# Nanobody substitutions against a bacterial 8-oxo-dGTP diphosphatase

The target is a bacterial 8-oxo-dGTP diphosphatase, and the binder is a nanobody, numbered sequentially along its chain.

Target sequence: MILYSLMKEVAAAIILDDEKRILLARRKTGEVLAGYWEFPGGKIEDGETPQQCIERELFEELNVKSVGKKILGEIIYHYNRNKIKLIGVLTDLIDKNFLLTVHDKILWVSSTKVLNYNLAPADVVLFQKIRRYIKNV

Starting design: QVQLQESGGGLVQAGGSLRLSCAASGNTFSDLNIGWYRQAPGKEREFVAAIDSDGRTNYADSVKGRFTISRDNAKNTVYLQMNSLKPEDTAVYYCASVANEYWGQGTQVTVSS

Predicted structure:
Amino acid sequence: MILYSLMKEVAAAIILDDEKRILLARRKTGEVLAGYWEFPGGKIEDGETPQQCIERELFEELNVKSVGKKILGEIIYHYNRNKIKLIGVLTDLIDKNFLLTVHDKILWVSSTKVLNYNLAPADVVLFQKIRRYIKNV
Amino acid sequence: QVQLQESGGGLVQAGGSLRLSCAASGNTFSDLNIGWYRQAPGKEREFVAAIDSDGRTNYADSVKGRFTISRDNAKNTVYLQMNSLKPEDTAVYYCASVANEYWGQGTQVTVSS
Repeated sequence: MILYSLMKEVAAAIILDDEKRILLARRKTGEVLAGYWEFPGGKIEDGETPQQCIERELFEELNVKSVGKKILGEIIYHYNRNKIKLIGVLTDLIDKNFLLTVHDKILWVSSTKVLNYNLAPADVVLFQKIRRYIKNV
Repeated sequence: QVQLQESGGGLVQAGGSLRLSCAASGNTFSDLNIGWYRQAPGKEREFVAAIDSDGRTNYADSVKGRFTISRDNAKNTVYLQMNSLKPEDTAVYYCASVANEYWGQGTQVTVSS
């Protein structure tokens, strides 16, 4: 019998406005990572591409339609004895009529200010890896 | 600007049904995504259901299969049909729009056992 080590794969939406600001969302009280800011997204389900995952998750979490585009990069993050693969997906919004479900606030922030926010730890590492590519999109 | 007003709340026995209405006034209703939220005493306000401008719907797990959201663009109104009501559905129900910037004043739903 072959044992496979399954690593959870998570997609994070990198969403830019016309001024190249990035969308951040803050987890509300009572949710996992309450009070942390994040790039919105979630766990990739069996049979999904990272882009399909982002499109589904942004509808579920923010009630907006979107298009997942190219992958900007990925990282592996270690939590205690677990690890995840976090994949940054460049994402366009079709509409901006947000309705929040698991977040209590959203902000458009300058790329130079993103790390001033208390991001979820894995999102810090992801952003540090992909920030240079954001200028080229 | 958007103004939202809820109606249709009341007292109902467990297992019963209610239909809530969210009437919108102001600018372009047909472009709005409208959502229902609820807040029970001593609890955080929570998401219930939403409908986008194309009629696509989203539901909280706790209400899937029991609640149905719909919209009538001719009447600038969104409805929440609540079936198989439970005492834990007791809350003030609010409708909201536009990044949760516009809220109605709320309508009380009380489900007795």

Structures here are predicted, and every binding label comes from a computed assessment of the interface, with nothing measured.

The starting design sits across target residues 59–65 and 97–101. In CDR1, D31 hydrogen-bonds through its backbone to target N97, while N33 bonds to the backbone of target N63 and N97. In CDR2, D54 forms a salt bridge with target K65, and R56 and N58 rest on target F59. In CDR3, A99 pairs backbone to backbone with target F98. N100 and framework Y37 bond to the backbone of target L100, and framework F47 lies against target T101.

Each round modifies the parent sequence, the best design so far.

## Round 1: A50→K and R56→H

With A50→K and R56→H, predicted binding is sharply reduced. In the parent, A50 grazes target N63 and L99, and R56 leans on target F59. The variant has no reliable pose. A long, charged lysine may not fit at 50, but the two effects cannot be separated.

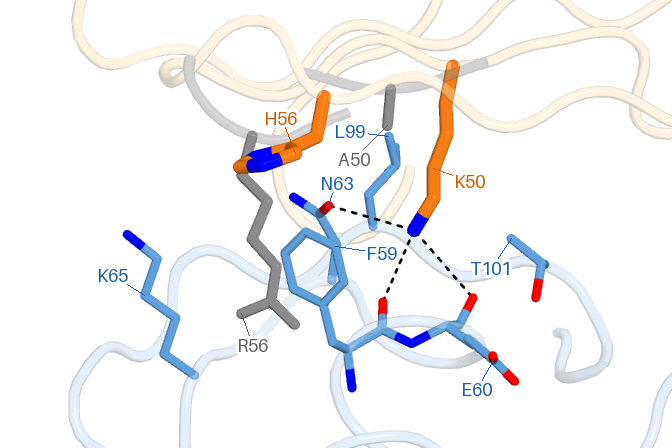
A50→K and R56→H near target F59, N63, K65 and L99, with old side chains gray, new ones orange and target residues blue. Only one of the repeated predictions is pictured each time, with dashes for its possible hydrogen bonds; the description keeps to bonds found in a majority of the models.

## Round 2: N33→W and A50→Y

N33→W plus A50→Y is expected to hurt badly. Tryptophan cannot reproduce the N33 amide's bonds to the target backbone, and tyrosine adds bulk near target N63 and L99. Either could explain why no convincing pose emerges.

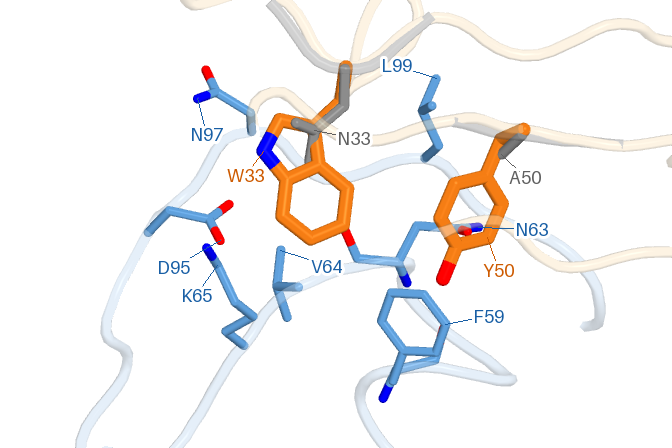
N33→W and A50→Y laid onto the parent's pose, near target N63, N97 and L99.

## Round 3: G35→W and A99→D

Combining G35→W with A99→D is expected to reduce affinity greatly. The model cannot place this variant with confidence. Tryptophan may crowd target L99, which G35 only brushes, while aspartate brings charge to the backbone pairing with target F98.

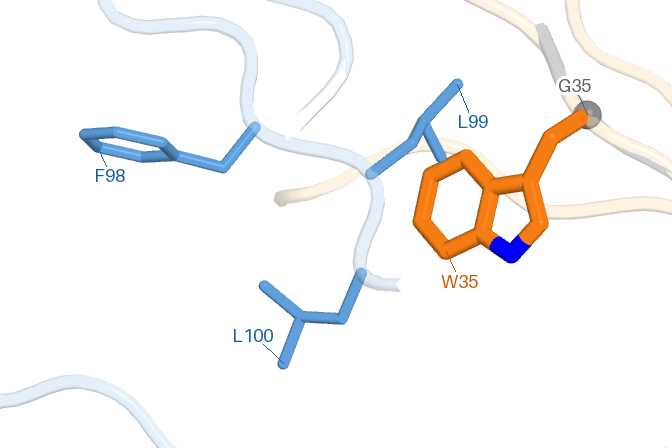
G35→W laid onto the parent's pose, near target F98, L99 and L100.

## Round 4: D31→G

D31→G leaves predicted binding essentially unchanged. The hydrogen bond to target N97 uses the binder's backbone and survives, so the side chain appears dispensable. The parent keeps D31.

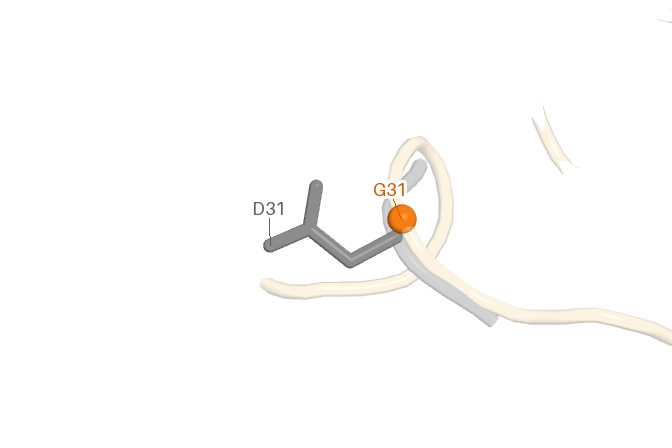
D31→G, with no target residue close enough to draw.

## Round 5: A99→F

A99→F is expected to reduce affinity. The ring settles against target K96, but the backbone bond to target F98 disappears. The larger side chain probably disturbs that close pairing, so A99 stays.

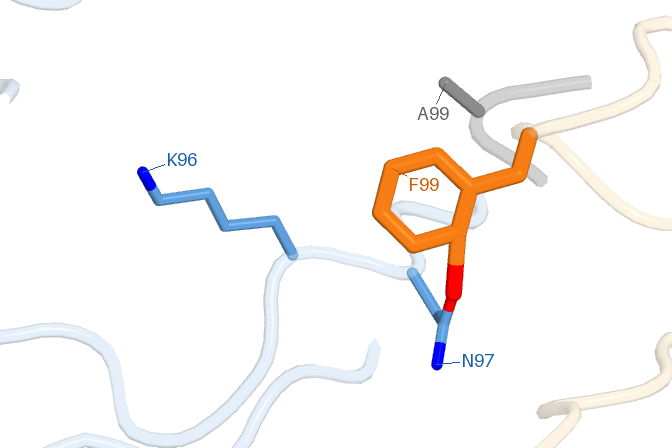
A99→F near target K96 and N97, with the old binder laid onto the new pose.

## Round 6: I34→M and N100→Q

Predicted binding is about the same with I34→M and N100→Q. Position 34 still skims target L99, and Q100 rests on target L100 instead of bonding to its backbone. D31 loses its bond to target N97, and N33 its packing on target L99. These losses leave no clear mark on the outcome, and the parent stands.

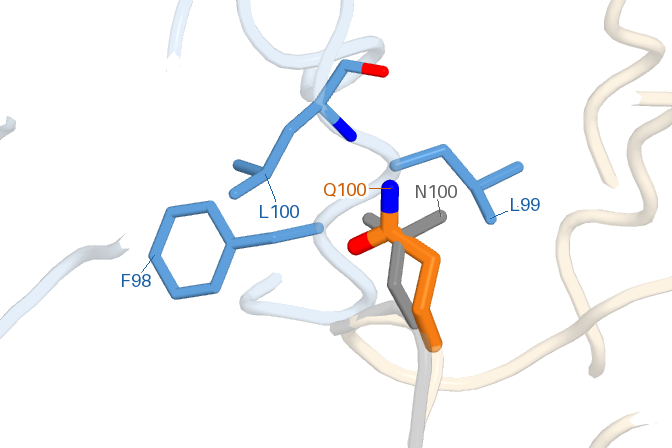
N100→Q near target F98, L99 and L100.

## Round 7: A50→G and D52→L

A50→G together with D52→L is expected to enhance affinity. Aspartate 52 hardly reaches target F59 and K65, whereas leucine packs against both and against target N63. G50 stays in marginal contact, and A99 gains packing on target F98 and I106.

Leucine plausibly suits the surface formed by an aromatic ring and a lysine's hydrocarbon stem, though neither substitution is isolated. Both enter the parent sequence.

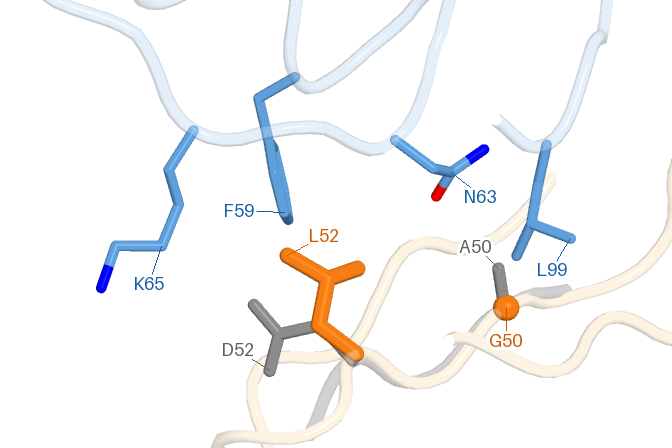
D52→L and A50→G near target F59, N63, K65 and L99.

## Round 8: N58→K

Predicted binding drops steeply with N58→K. Asparagine bonds to the backbone of target F59 and E60, and to target N63. The lysine variant has no dependable pose, probably because a long side chain that only donates hydrogen bonds cannot replace this compact amide.

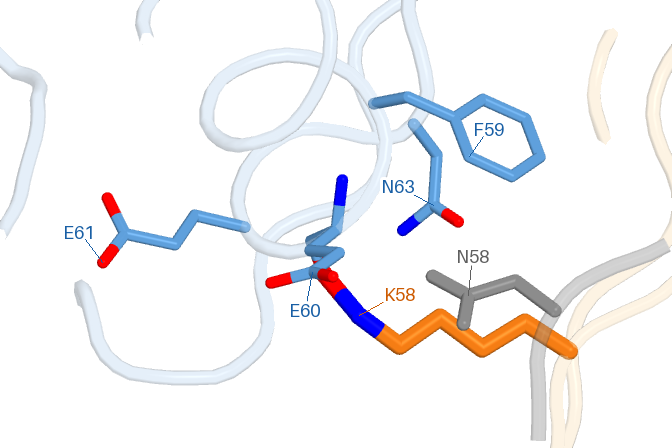
N58→K near target F59, E60, E61 and N63.

## Round 9: L52→V

L52→V is expected to hurt. Valine keeps the contact with target F59 but no longer packs on target N63 or K65, and A99 loses target I106. Hydrophobicity alone seems insufficient without leucine's reach, and L52 is retained.

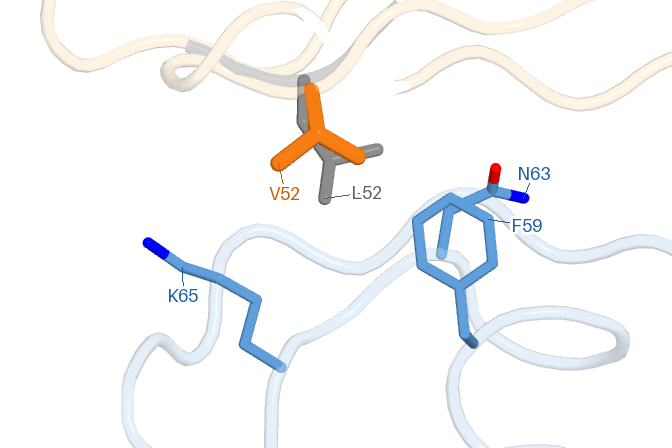
L52→V near target F59, N63 and K65.

## Round 10: G35→F and S97→Y

For G35→F with S97→Y, predicted binding is greatly reduced. Both original residues lightly touch target L99, and with two rings in their place the pose becomes uncertain. As in round 3, bulk at 35 is a suspect, though again it has a partner.

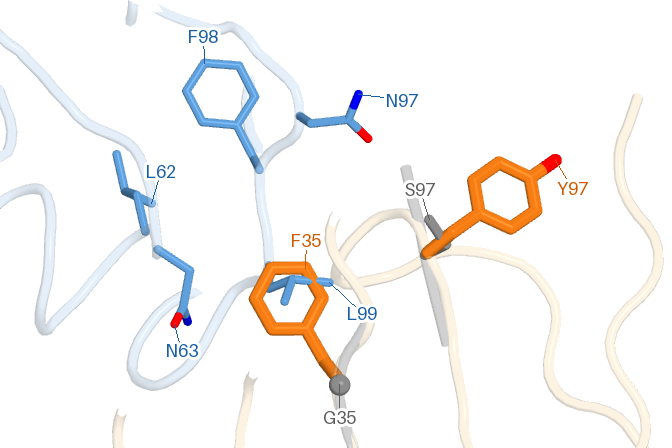
G35→F and S97→Y laid onto the parent's pose, near target N63, N97, F98 and L99.

## Round 11: L32→Q and A96→V

L32→Q and A96→V together are expected to weaken binding substantially. Position 32 loses its faint contact with target N97, while 96 still grazes target L99. Elsewhere, A99 stops packing on target F98 and I106, and R56 comes close to the like charge of target K65. These distant changes suggest a shift in the loops or the pose.

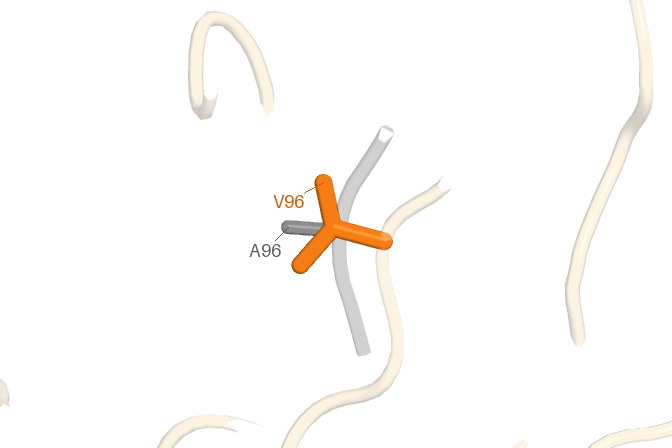
A96→V, with no target residue close enough to draw.

## Round 12: L52→F

With L52→F, a large loss of affinity is predicted. Leucine fits against target F59, N63 and K65, but phenylalanine yields no trustworthy pose. Taken with round 9, this suggests a narrow size window, with valine too short and a rigid ring too bulky.

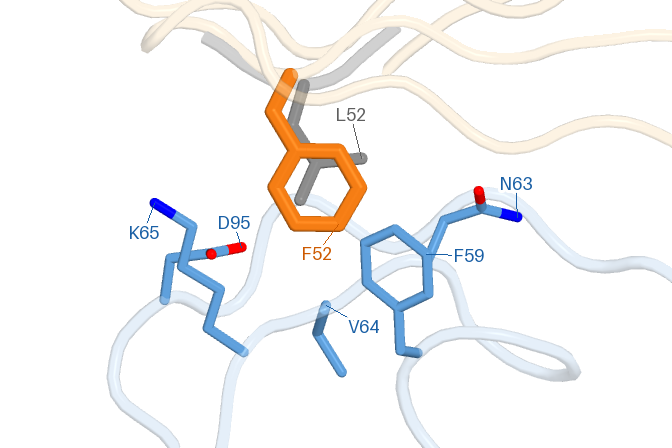
L52→F near target F59, N63, V64, K65 and D95.

## Round 13: S97→Y

Predicted binding is improved by S97→Y alone. Tyrosine, like serine, makes only glancing contact with target L99, so the contacts do not explain the gain. The result does point to G35→F, alone or crowding this tyrosine, as the problem in round 10. Y97 is carried forward.

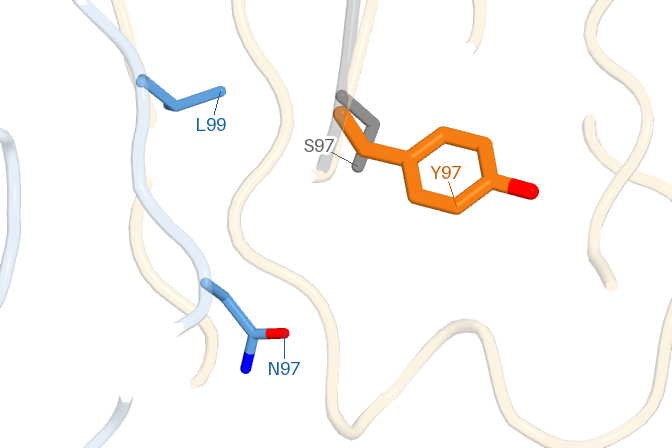
S97→Y near target N97 and L99.

## Round 14: R56→K and Y97→L

R56→K with Y97→L makes little difference to predicted binding. Lysine preserves both the positive charge and the packing on target F59, while leucine brushes target F98 and L99. Neither position seems to demand one exact side chain, although the effects could offset each other. The parent is kept.

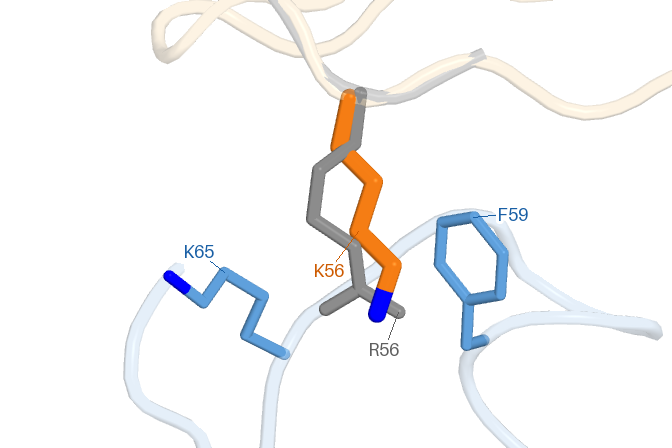
R56→K near target F59 and K65.

## Round 15: G35→W and N100→W

The pair G35→W and N100→W is expected to hurt severely. No credible pose is found. Position 100 gives up the amide that bonds to and rests on target L100, and position 35 again carries a ring where glycine faces target L99. Either could be responsible.

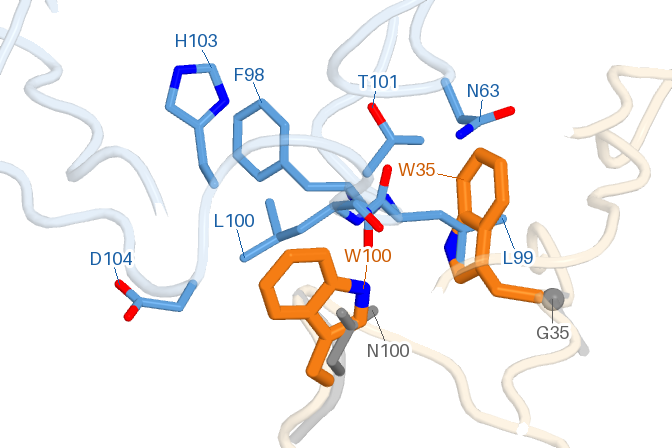
N100→W and G35→W laid onto the parent's pose, near target F98, L99, L100 and T101.

## Round 16: I34→M

On its own, I34→M reduces predicted binding. Both side chains only skim target L99, so the contacts offer no explanation. The neutral result in round 6 involved a second substitution and an earlier parent. I34 stays.

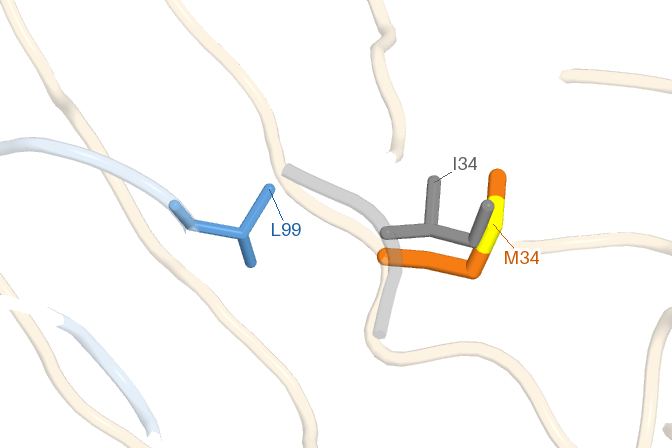
I34→M near target L99.

## Round 17: R56→L and V98→A

R56→L with V98→A is expected to help. Leucine keeps the packing on target F59 and extends it to target K65, while position 98 remains in slight contact with target F98. Replacing a positive charge near that lysine with a hydrophobic group is a plausible cause, but V98→A may contribute. Both are adopted.

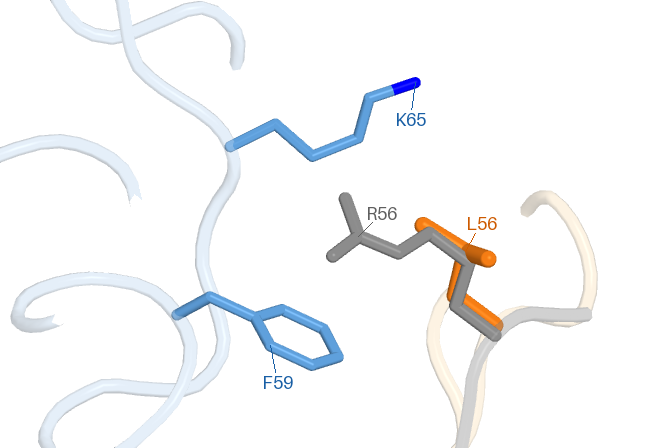
R56→L near target F59 and K65.

## The final design

The best design overall comes from round 17 and carries A50→G, D52→L, R56→L, S97→Y and V98→A. Its modelled interface is confident, and predicted binding is greatly improved over the start.

Final sequence: QVQLQESGGGLVQAGGSLRLSCAASGNTFSDLNIGWYRQAPGKEREFVAGILSDGLTNYADSVKGRFTISRDNAKNTVYLQMNSLKPEDTAVYYCAYAANEYWGQGTQVTVSS

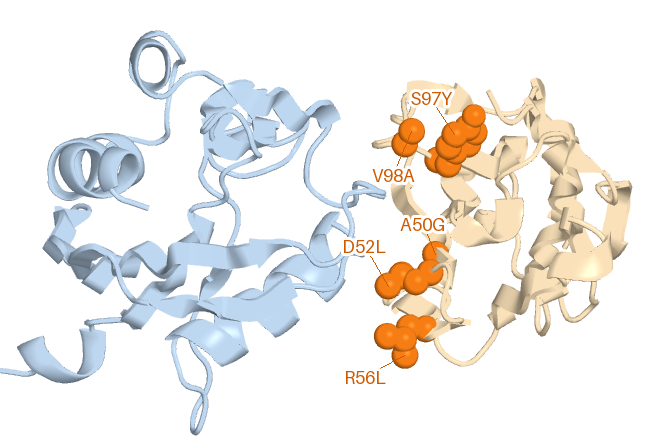
The final complex, with the target pale blue, the binder pale orange and side chains that differ from the start as orange spheres.

## What this target wants from a binder

The predictions favor medium-sized aliphatic side chains over target F59 and K65. Leucine is the best residue tried at binder 52, and another at 56 accompanies a further gain, while D54 keeps its salt bridge to target K65.

They also favor keeping the hydrogen bonds to the target's backbone. N58 serves target F59 and E60, N33 serves target N63 and N97, and Y37 and N100 serve target L100. The evidence is most direct for N58. A small residue at binder 99 preserves the backbone pairing with target F98. Tyrosine is preferred to serine at binder 97, for unclear reasons, and 31 tolerates glycine.

The models disfavor lysine at binder 58, valine or phenylalanine at 52, phenylalanine at 99, methionine alone at 34, and L32→Q combined with A96→V. Binder positions 35 and 50, which face target L99, appear best kept small: every variant with a large residue at either lacks a reliable pose, though each also carries a second substitution.